A minibinder against a bacterial carboxyvinyl-carboxyphosphonate phosphorylmutase

The surface that the binder covered on this phosphorylmutase consisted of an exposed strand edge and an adjoining, largely hydrophobic helical patch.

Target sequence: MPFPFLLTARAENLLHGRMDFDDTLRRLVAYAEAGAHVLYAPGLRTREEIIAVVRAVAPRPVNVLMGIGGVTLSVADLSECGVKRISVGSSLARAAFGGLHRAAEEIRNSGTFNYAAQALPFDQLNTLFKD

Starting binder, 76 residues: QEFAKELSGNGRTRIRILDKDDDGNYVYEAEFRHPEKDPDPDDEYVLTMSMYSKNAPSEAMEQLFLALVRVVQRVL

A model of the two together, with the target as the first chain:
Amino acid sequence: MPFPFLLTARAENLLHGRMDFDDTLRRLVAYAEAGAHVLYAPGLRTREEIIAVVRAVAPRPVNVLMGIGGVTLSVADLSECGVKRISVGSSLARAAFGGLHRAAEEIRNSGTFNYAAQALPFDQLNTLFKD
Amino acid sequence: QEFAKELSGNGRTRIRILDKDDDGNYVYEAEFRHPEKDPDPDDEYVLTMSMYSKNAPSEAMEQLFLALVRVVQRVL
Repeated sequence: MPFPFLLTARAENLLHGRMDFDDTLRRLVAYAEAGAHVLYAPGLRTREEIIAVVRAVAPRPVNVLMGIGGVTLSVADLSECGVKRISVGSSLARAAFGGLHRAAEEIRNSGTFNYAAQALPFDQLNTLFKD
Repeated sequence: QEFAKELSGNGRTRIRILDKDDDGNYVYEAEFRHPEKDPDPDDEYVLTMSMYSKNAPSEAMEQLFLALVRVVQRVL
């Protein structure tokens, strides 16, 4: 089994106020010194913040949260910052349900089936579920 | 902290249900590693996706999450 994740460091002050990045950084460094193997601050939003955390806890991996509003960093951007782990929370699952929900709304509200133009082709779908 | 049940796993993808968190949510979680490399804590990209529910785990929700994960796994 890989290393236990004893610490998911929640950067709650970033989530509540985004005001005390220095305090968040100090907490993550302390967690790293106490033996945490992965550091996570879900409130990091900019390249500068992410780079500072990655440098401060190196070589320990940093996990960031993507799929939230107002954050536009790509996988390539995060890789350049030294990020090793990316969480998207429920955003991928909700994107899938969003498509279905919008299609059902079209049928209910308009009585049309225009959503079908964007549906995955049957053969492609079969390939995705092939054993 | 500890997961309640592992649903599936291999060298590139691990799928599990985590115990109810402090907010009362059961968490279905999938971890995807770099598709062309052996599992390694130093892998440059590990992606994690989740699904949350206030309802206790059920076979229907498990199968739904597994289906979503299969699509993502095949694309990544």

The binder's fourth strand paired through its backbone with target residues Lys84, Ile86, Val88 and Gly89, while its helix lay across target Leu92, Ala93, Phe97, Leu128 and Phe129. All structures and outcomes described here were computed, and none was checked by experiment. Each design was compared with the baseline, the best binder up to that point, and all substitutions were in the binder.

The design p.Ala4Glu + p.Met49Leu + p.Val69Ala underperformed in silico. Met49, on the pairing strand, had reached target Leu92 and Ala93, whereas the shorter, branched leucine reached only Leu92. Binder Val72 also lost touch with Leu92, although binder Asp42 gained a backbone hydrogen bond to target Lys84. Thinner hydrophobic coverage may have been the cost, but the other substitutions, both away from the target, could have contributed.

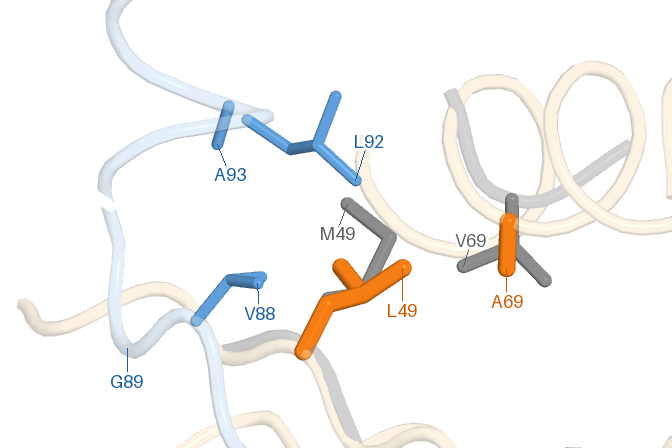
Substitutions p.Met49Leu and p.Val69Ala with target Leu92 and Ala93, showing old side chains in gray, new ones in orange and target residues in blue. In every panel, a dashed line is a polar contact in that particular model; a bond that most other predictions lack is treated as absent in the text.

The combination p.Gln1Gly + p.Leu68Met was predicted to be neutral. Glycine gave up the N-terminal contact with target Phe5. In the helix, methionine lay against target Ala93 and Phe97 just as leucine had, consistent with a site that accepted either hydrophobic chain.

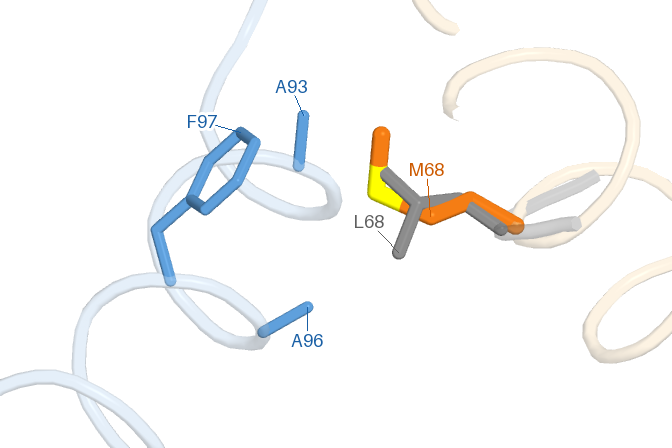
Substitution p.Leu68Met beside target Ala93, Ala96 and Phe97.

With p.Leu64Val + p.Val71Leu, predicted affinity was essentially unchanged. Both positions were helical. The smaller Val64 still met target Phe97, while Leu71 kept target Leu128 but lost Phe129. Binder Met51 gained a contact with target Ala93, so hydrophobic contact seemed to have been redistributed.

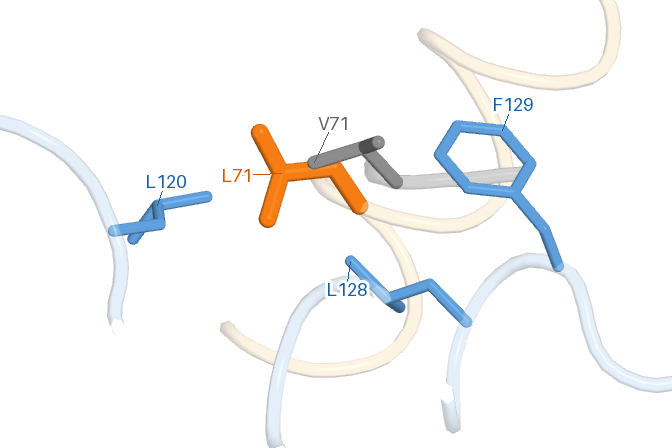
Substitution p.Val71Leu near target Leu120, Leu128 and Phe129.

The pair p.Val71Met + p.Arg74Asp also made little difference in silico. Methionine preserved the contacts with target Leu128 and Phe129. Aspartate stayed against Leu128 but, lacking a side-chain donor, lost the hydrogen bond from Arg74 to the target Thr127 backbone. That bond was either dispensable here or offset by the methionine.

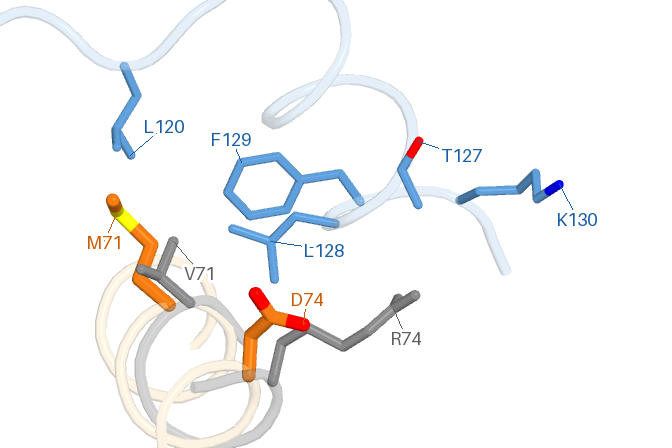
Substitutions p.Val71Met and p.Arg74Asp with target Thr127, Leu128 and Phe129.

Predicted affinity decreased with p.Glu44Arg + p.Leu68Arg. The binder could no longer be placed reliably, so its new contacts were unknown. Burying a charge where Leu68 had met target Ala93 and Phe97 was a plausible cause, though the loop substitution also put a positive charge near target Lys84.

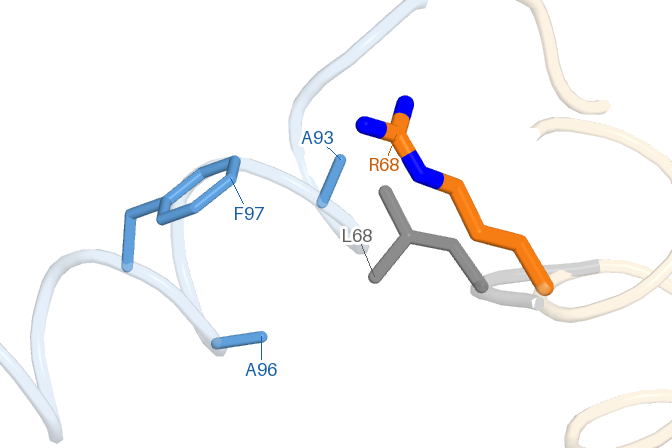
Substitution p.Leu68Arg near target Ala93, Ala96 and Phe97.

The design p.Arg14Glu + p.Leu68Ala was predicted to be deleterious, again without a dependable binding geometry. Arg14, on the second strand, had made no lasting target contact, whereas alanine at 68 probably left a gap over target Ala93 and Phe97. The variants at 68 together suggested a need for nonpolar bulk, although none was tested alone.

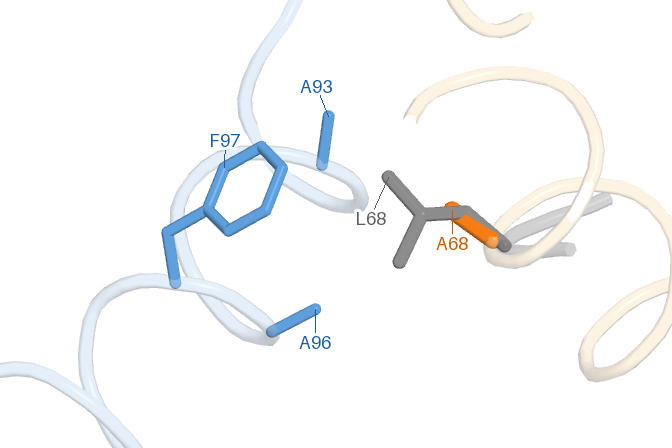
Substitution p.Leu68Ala near target Ala93, Ala96 and Phe97.

For p.Arg16His + p.Glu44Asp, the prediction was neutral. Histidine dropped a marginal contact between the second strand and target Phe5, and aspartate only grazed target Lys84, as glutamate had. The backbone bond from binder Asp42 to Lys84 reappeared without evident benefit.

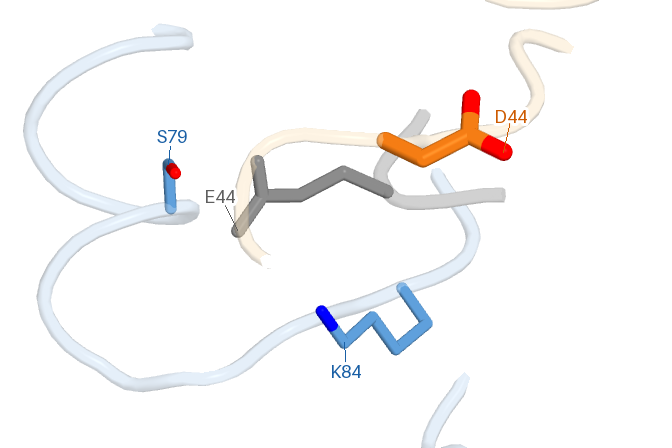
Substitution p.Glu44Asp near target Ser79 and Lys84.

Introducing p.Thr48Leu + p.Val71Tyr left predicted affinity about level. Leu48 retained the strand's backbone bonds to target Ile86 and Val88 and lay against Arg85 as well as Ser87. Tyr71 kept target Leu128 and exchanged Phe129 for Leu120. Both sites had room for larger side chains, with no net return.

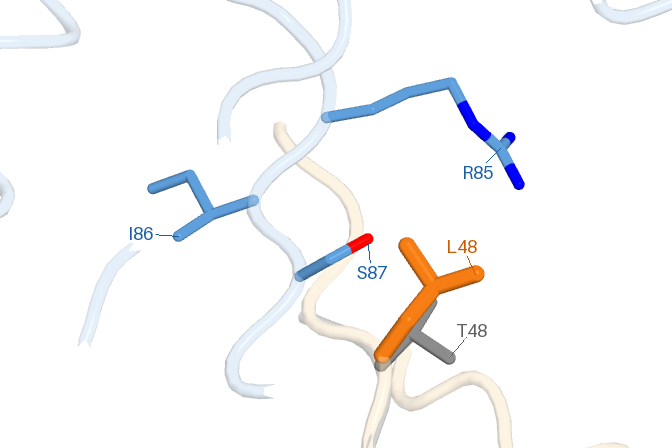
Substitution p.Thr48Leu beside target Arg85, Ile86 and Ser87.

The design p.Thr48Ser + p.Ser50Ala outperformed the baseline in silico and replaced it. Both residues kept their backbone pairing. Where threonine had simply rested against target Ser87, serine formed a hydrogen bond to it, and Ala50 stayed close to target Gly89. Binder Asp42 also bonded to Lys84. Small side chains may have let the strands fit together better, but the credit could not be divided.

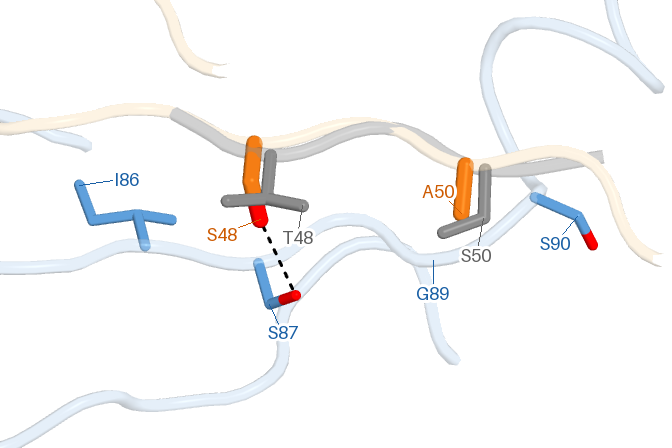
Substitutions p.Thr48Ser and p.Ser50Ala with target Ile86, Ser87, Gly89 and Ser90.

On this new baseline, p.Ile17Val + p.Met49Phe lowered predicted affinity. Phenylalanine met target Leu92, as methionine had, and position 17 on the second strand remained away from the target. Binder Tyr45, however, lost target Val75 and Ile86, and binder Asp42 lost its bond to Lys84, which instead formed a salt bridge with binder Asp43. That end of the pairing strand had apparently shifted.

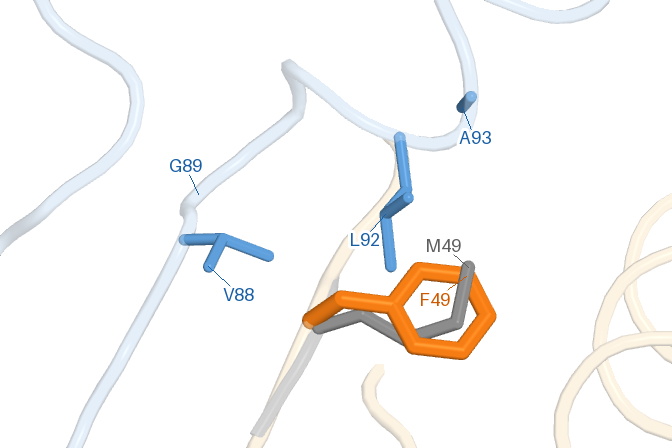
Substitution p.Met49Phe near target Val88, Gly89, Leu92 and Ala93.

The combination p.Phe32Ile + p.Met49Phe was predicted to be beneficial and became the baseline. Phe49 again touched target Leu92, while position 32, on the third strand, had no stable target contact before or after. Binder Glu29 gained a salt bridge to target Arg85, and binder Pro41 and Asp42 made backbone bonds to target Lys84 and Ser79, respectively. The Asp42–Lys84 and Ser48–Ser87 bonds were lost, as was the close fit of Ala50 against Gly89. The opposite outcomes with Phe49 pointed to its partner substitutions; perhaps the smaller Ile32 made room within the binder for the ring.

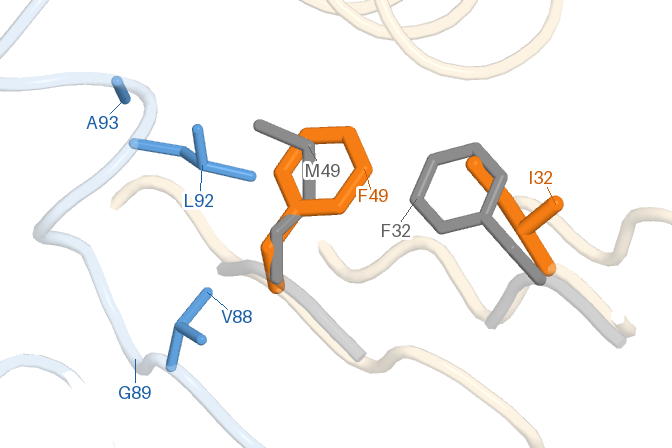
Substitutions p.Phe32Ile and p.Met49Phe with target Gly89, Leu92 and Ala93.

Predicted affinity increased with p.Leu18Phe + p.Asp38Thr + p.Glu44Ala, and all three were carried forward. Strand position 18 and loop position 38 stayed clear of the target, and Ala44 merely brushed target Lys84, as before. The Asp42–Lys84 backbone bond returned in place of the Pro41–Lys84 and Asp42–Ser79 bonds. These contacts did not explain the gain.

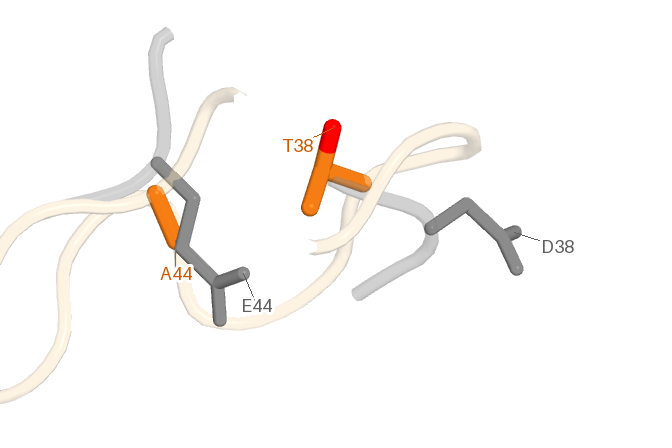
Substitutions p.Asp38Thr and p.Glu44Ala, with no target residue near enough to be drawn.

The design p.Tyr45Ile + p.Arg74Lys underperformed by a wide margin in silico. On the pairing strand, isoleucine kept target Ile86 but traded Val75 for Ser79 and Lys84. In this baseline, Arg74 hydrogen-bonded to the backbone of target Thr127, Leu128 and Lys130; lysine, lacking the broad guanidinium group, bonded only to Lys130. Binder Glu29 and Ser48 also lost their polar links to target Arg85.

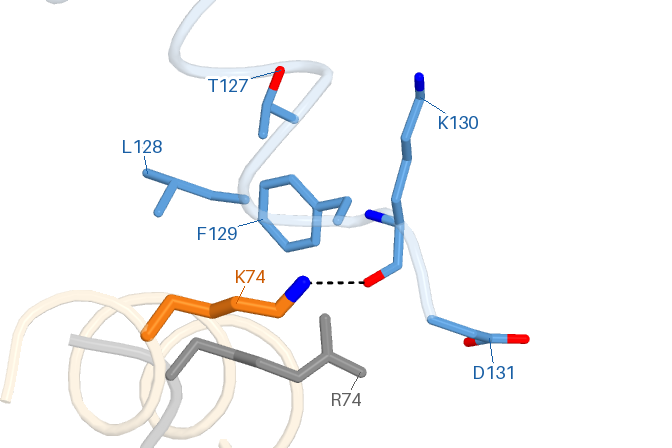
Substitution p.Arg74Lys beside target Thr127, Leu128 and Lys130.

With p.Tyr45Ile + p.Ala56Pro + p.Arg74Lys, predicted affinity again fell steeply. Loop residue Pro56 did not engage the target, and a new salt bridge from binder Asp43 to Lys84 brought no rescue. The Arg85 links survived this time, which left the loss of Val75 and of the Arg74 bonds as the likelier causes, in unknown proportion.

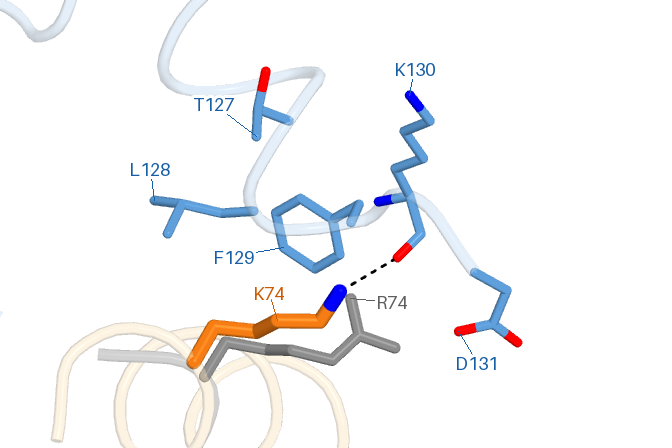
Substitution p.Arg74Lys with the target segment from Thr127 to Asp131.

The pair p.Phe49Leu + p.Ala67Ile was predicted to be deleterious. Leu49 still met target Leu92, helical Ile67 still met target Phe129, and Ala50 regained its fit against Gly89, so the contacts offered no clear explanation. Both designs containing Leu49 had underperformed, hinting that leucine filled this site less well.

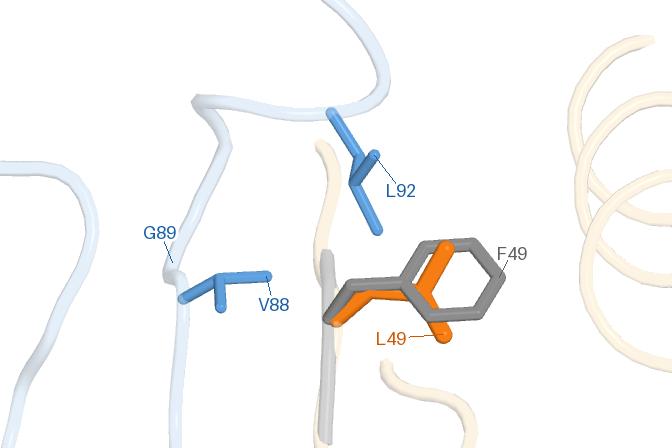
Substitution p.Phe49Leu near target Val88, Gly89 and Leu92.

A large decrease in predicted affinity followed p.Glu31Gln + p.Asp43Asn. Glu31, on the third strand, had formed a salt bridge with target Arg85, which the uncharged glutamine scarcely reached. Loop residue Asn43, previously clear of the target, grazed Pro59, Pro61 and Lys84. The Glu29 and Ser48 links to Arg85 and the Asp42 bond to Lys84 disappeared too, suggesting that negative charge had helped organize this basic part of the interface.

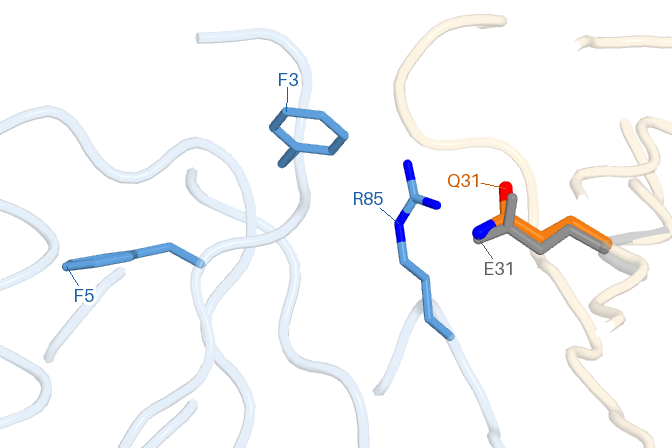
Substitution p.Glu31Gln near target Phe3, Phe5 and Arg85.

The design p.Arg14Leu + p.Met51Glu was predicted to be strongly deleterious. Position 14 remained away from the target. Met51, on the pairing strand, had lightly touched target Phe97, and glutamate brought a carboxylate next to both Phe97 and Ala93, where shedding water would probably be costly. Hydrogen bonds from binder Ser48 to Arg85, Arg70 to Phe129 and Arg74 to Leu128 were lost, despite an added Asp43–Lys84 salt bridge.

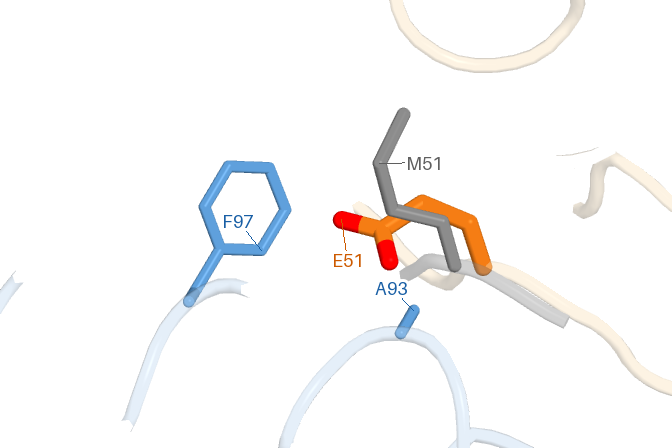
Substitution p.Met51Glu beside target Ala93 and Phe97.

For p.Val72Ile + p.Arg74Trp, predicted affinity dropped sharply. Ile72 kept the helix in contact with target Leu92. Tryptophan lay against Leu128 but made none of arginine's backbone bonds. Binder Arg70 and Val71 lost their bond and contact, respectively, with Phe129, and Ser48 lost its bond to Arg85. The bulky ring may have displaced the helix. Since Asp74 had been tolerated earlier, any dependence on arginine probably arose with its more extensive bonding in the later baseline.

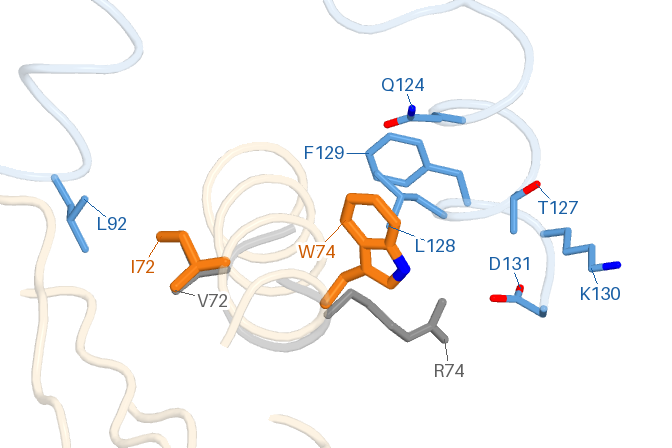
Substitutions p.Val72Ile and p.Arg74Trp with target Leu92, Thr127, Leu128, Phe129 and Lys130.

The best design overall carried p.Leu18Phe + p.Phe32Ile + p.Asp38Thr + p.Glu44Ala + p.Thr48Ser + p.Met49Phe + p.Ser50Ala. It far outperformed the starting binder in silico, and its interface was modelled with confidence.

Final binder: QEFAKELSGNGRTRIRIFDKDDDGNYVYEAEIRHPEKTPDPDDAYVLSFAMYSKNAPSEAMEQLFLALVRVVQRVL

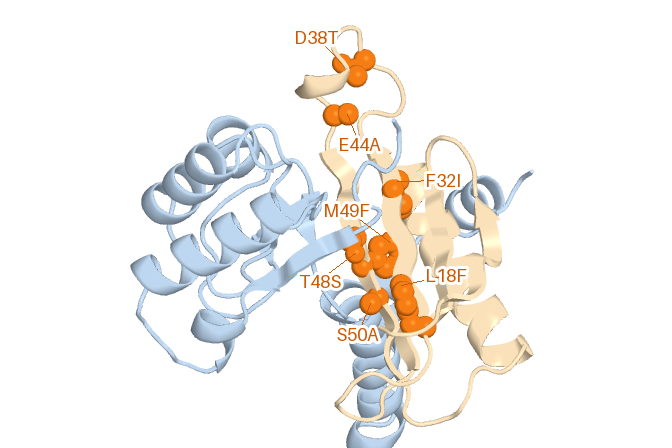
The final complex, with the target in pale blue, the binder in pale orange and side chains differing from the start as orange spheres.

The predictions favored a binder that paired with the target's strand edge through positions 46, 48 and 50, with small residues at 48 and 50, and that offered glutamates at 29 and 31 to target Arg85. Hydrophobic side chains covered the rest: Tyr45 on target Val75 and Ile86, Phe49 and Val72 on Leu92, and Leu64 and Leu68 over Phe97 and Ala93. Phe49 was favored only once Ile32 accompanied it, whereas position 71 accepted varied bulk beside target Leu128. Arginines at 70 and 74 supplied donors to the target's C-terminal backbone, with Arg70 also bridging to Asp131.

Although substitutions were always tested in combination, the predictions argued against charge at 51 or 68, alanine at 68, leucine at 49, neutralizing the acids near Arg85 and Lys84, and replacing Tyr45 or a fully engaged Arg74.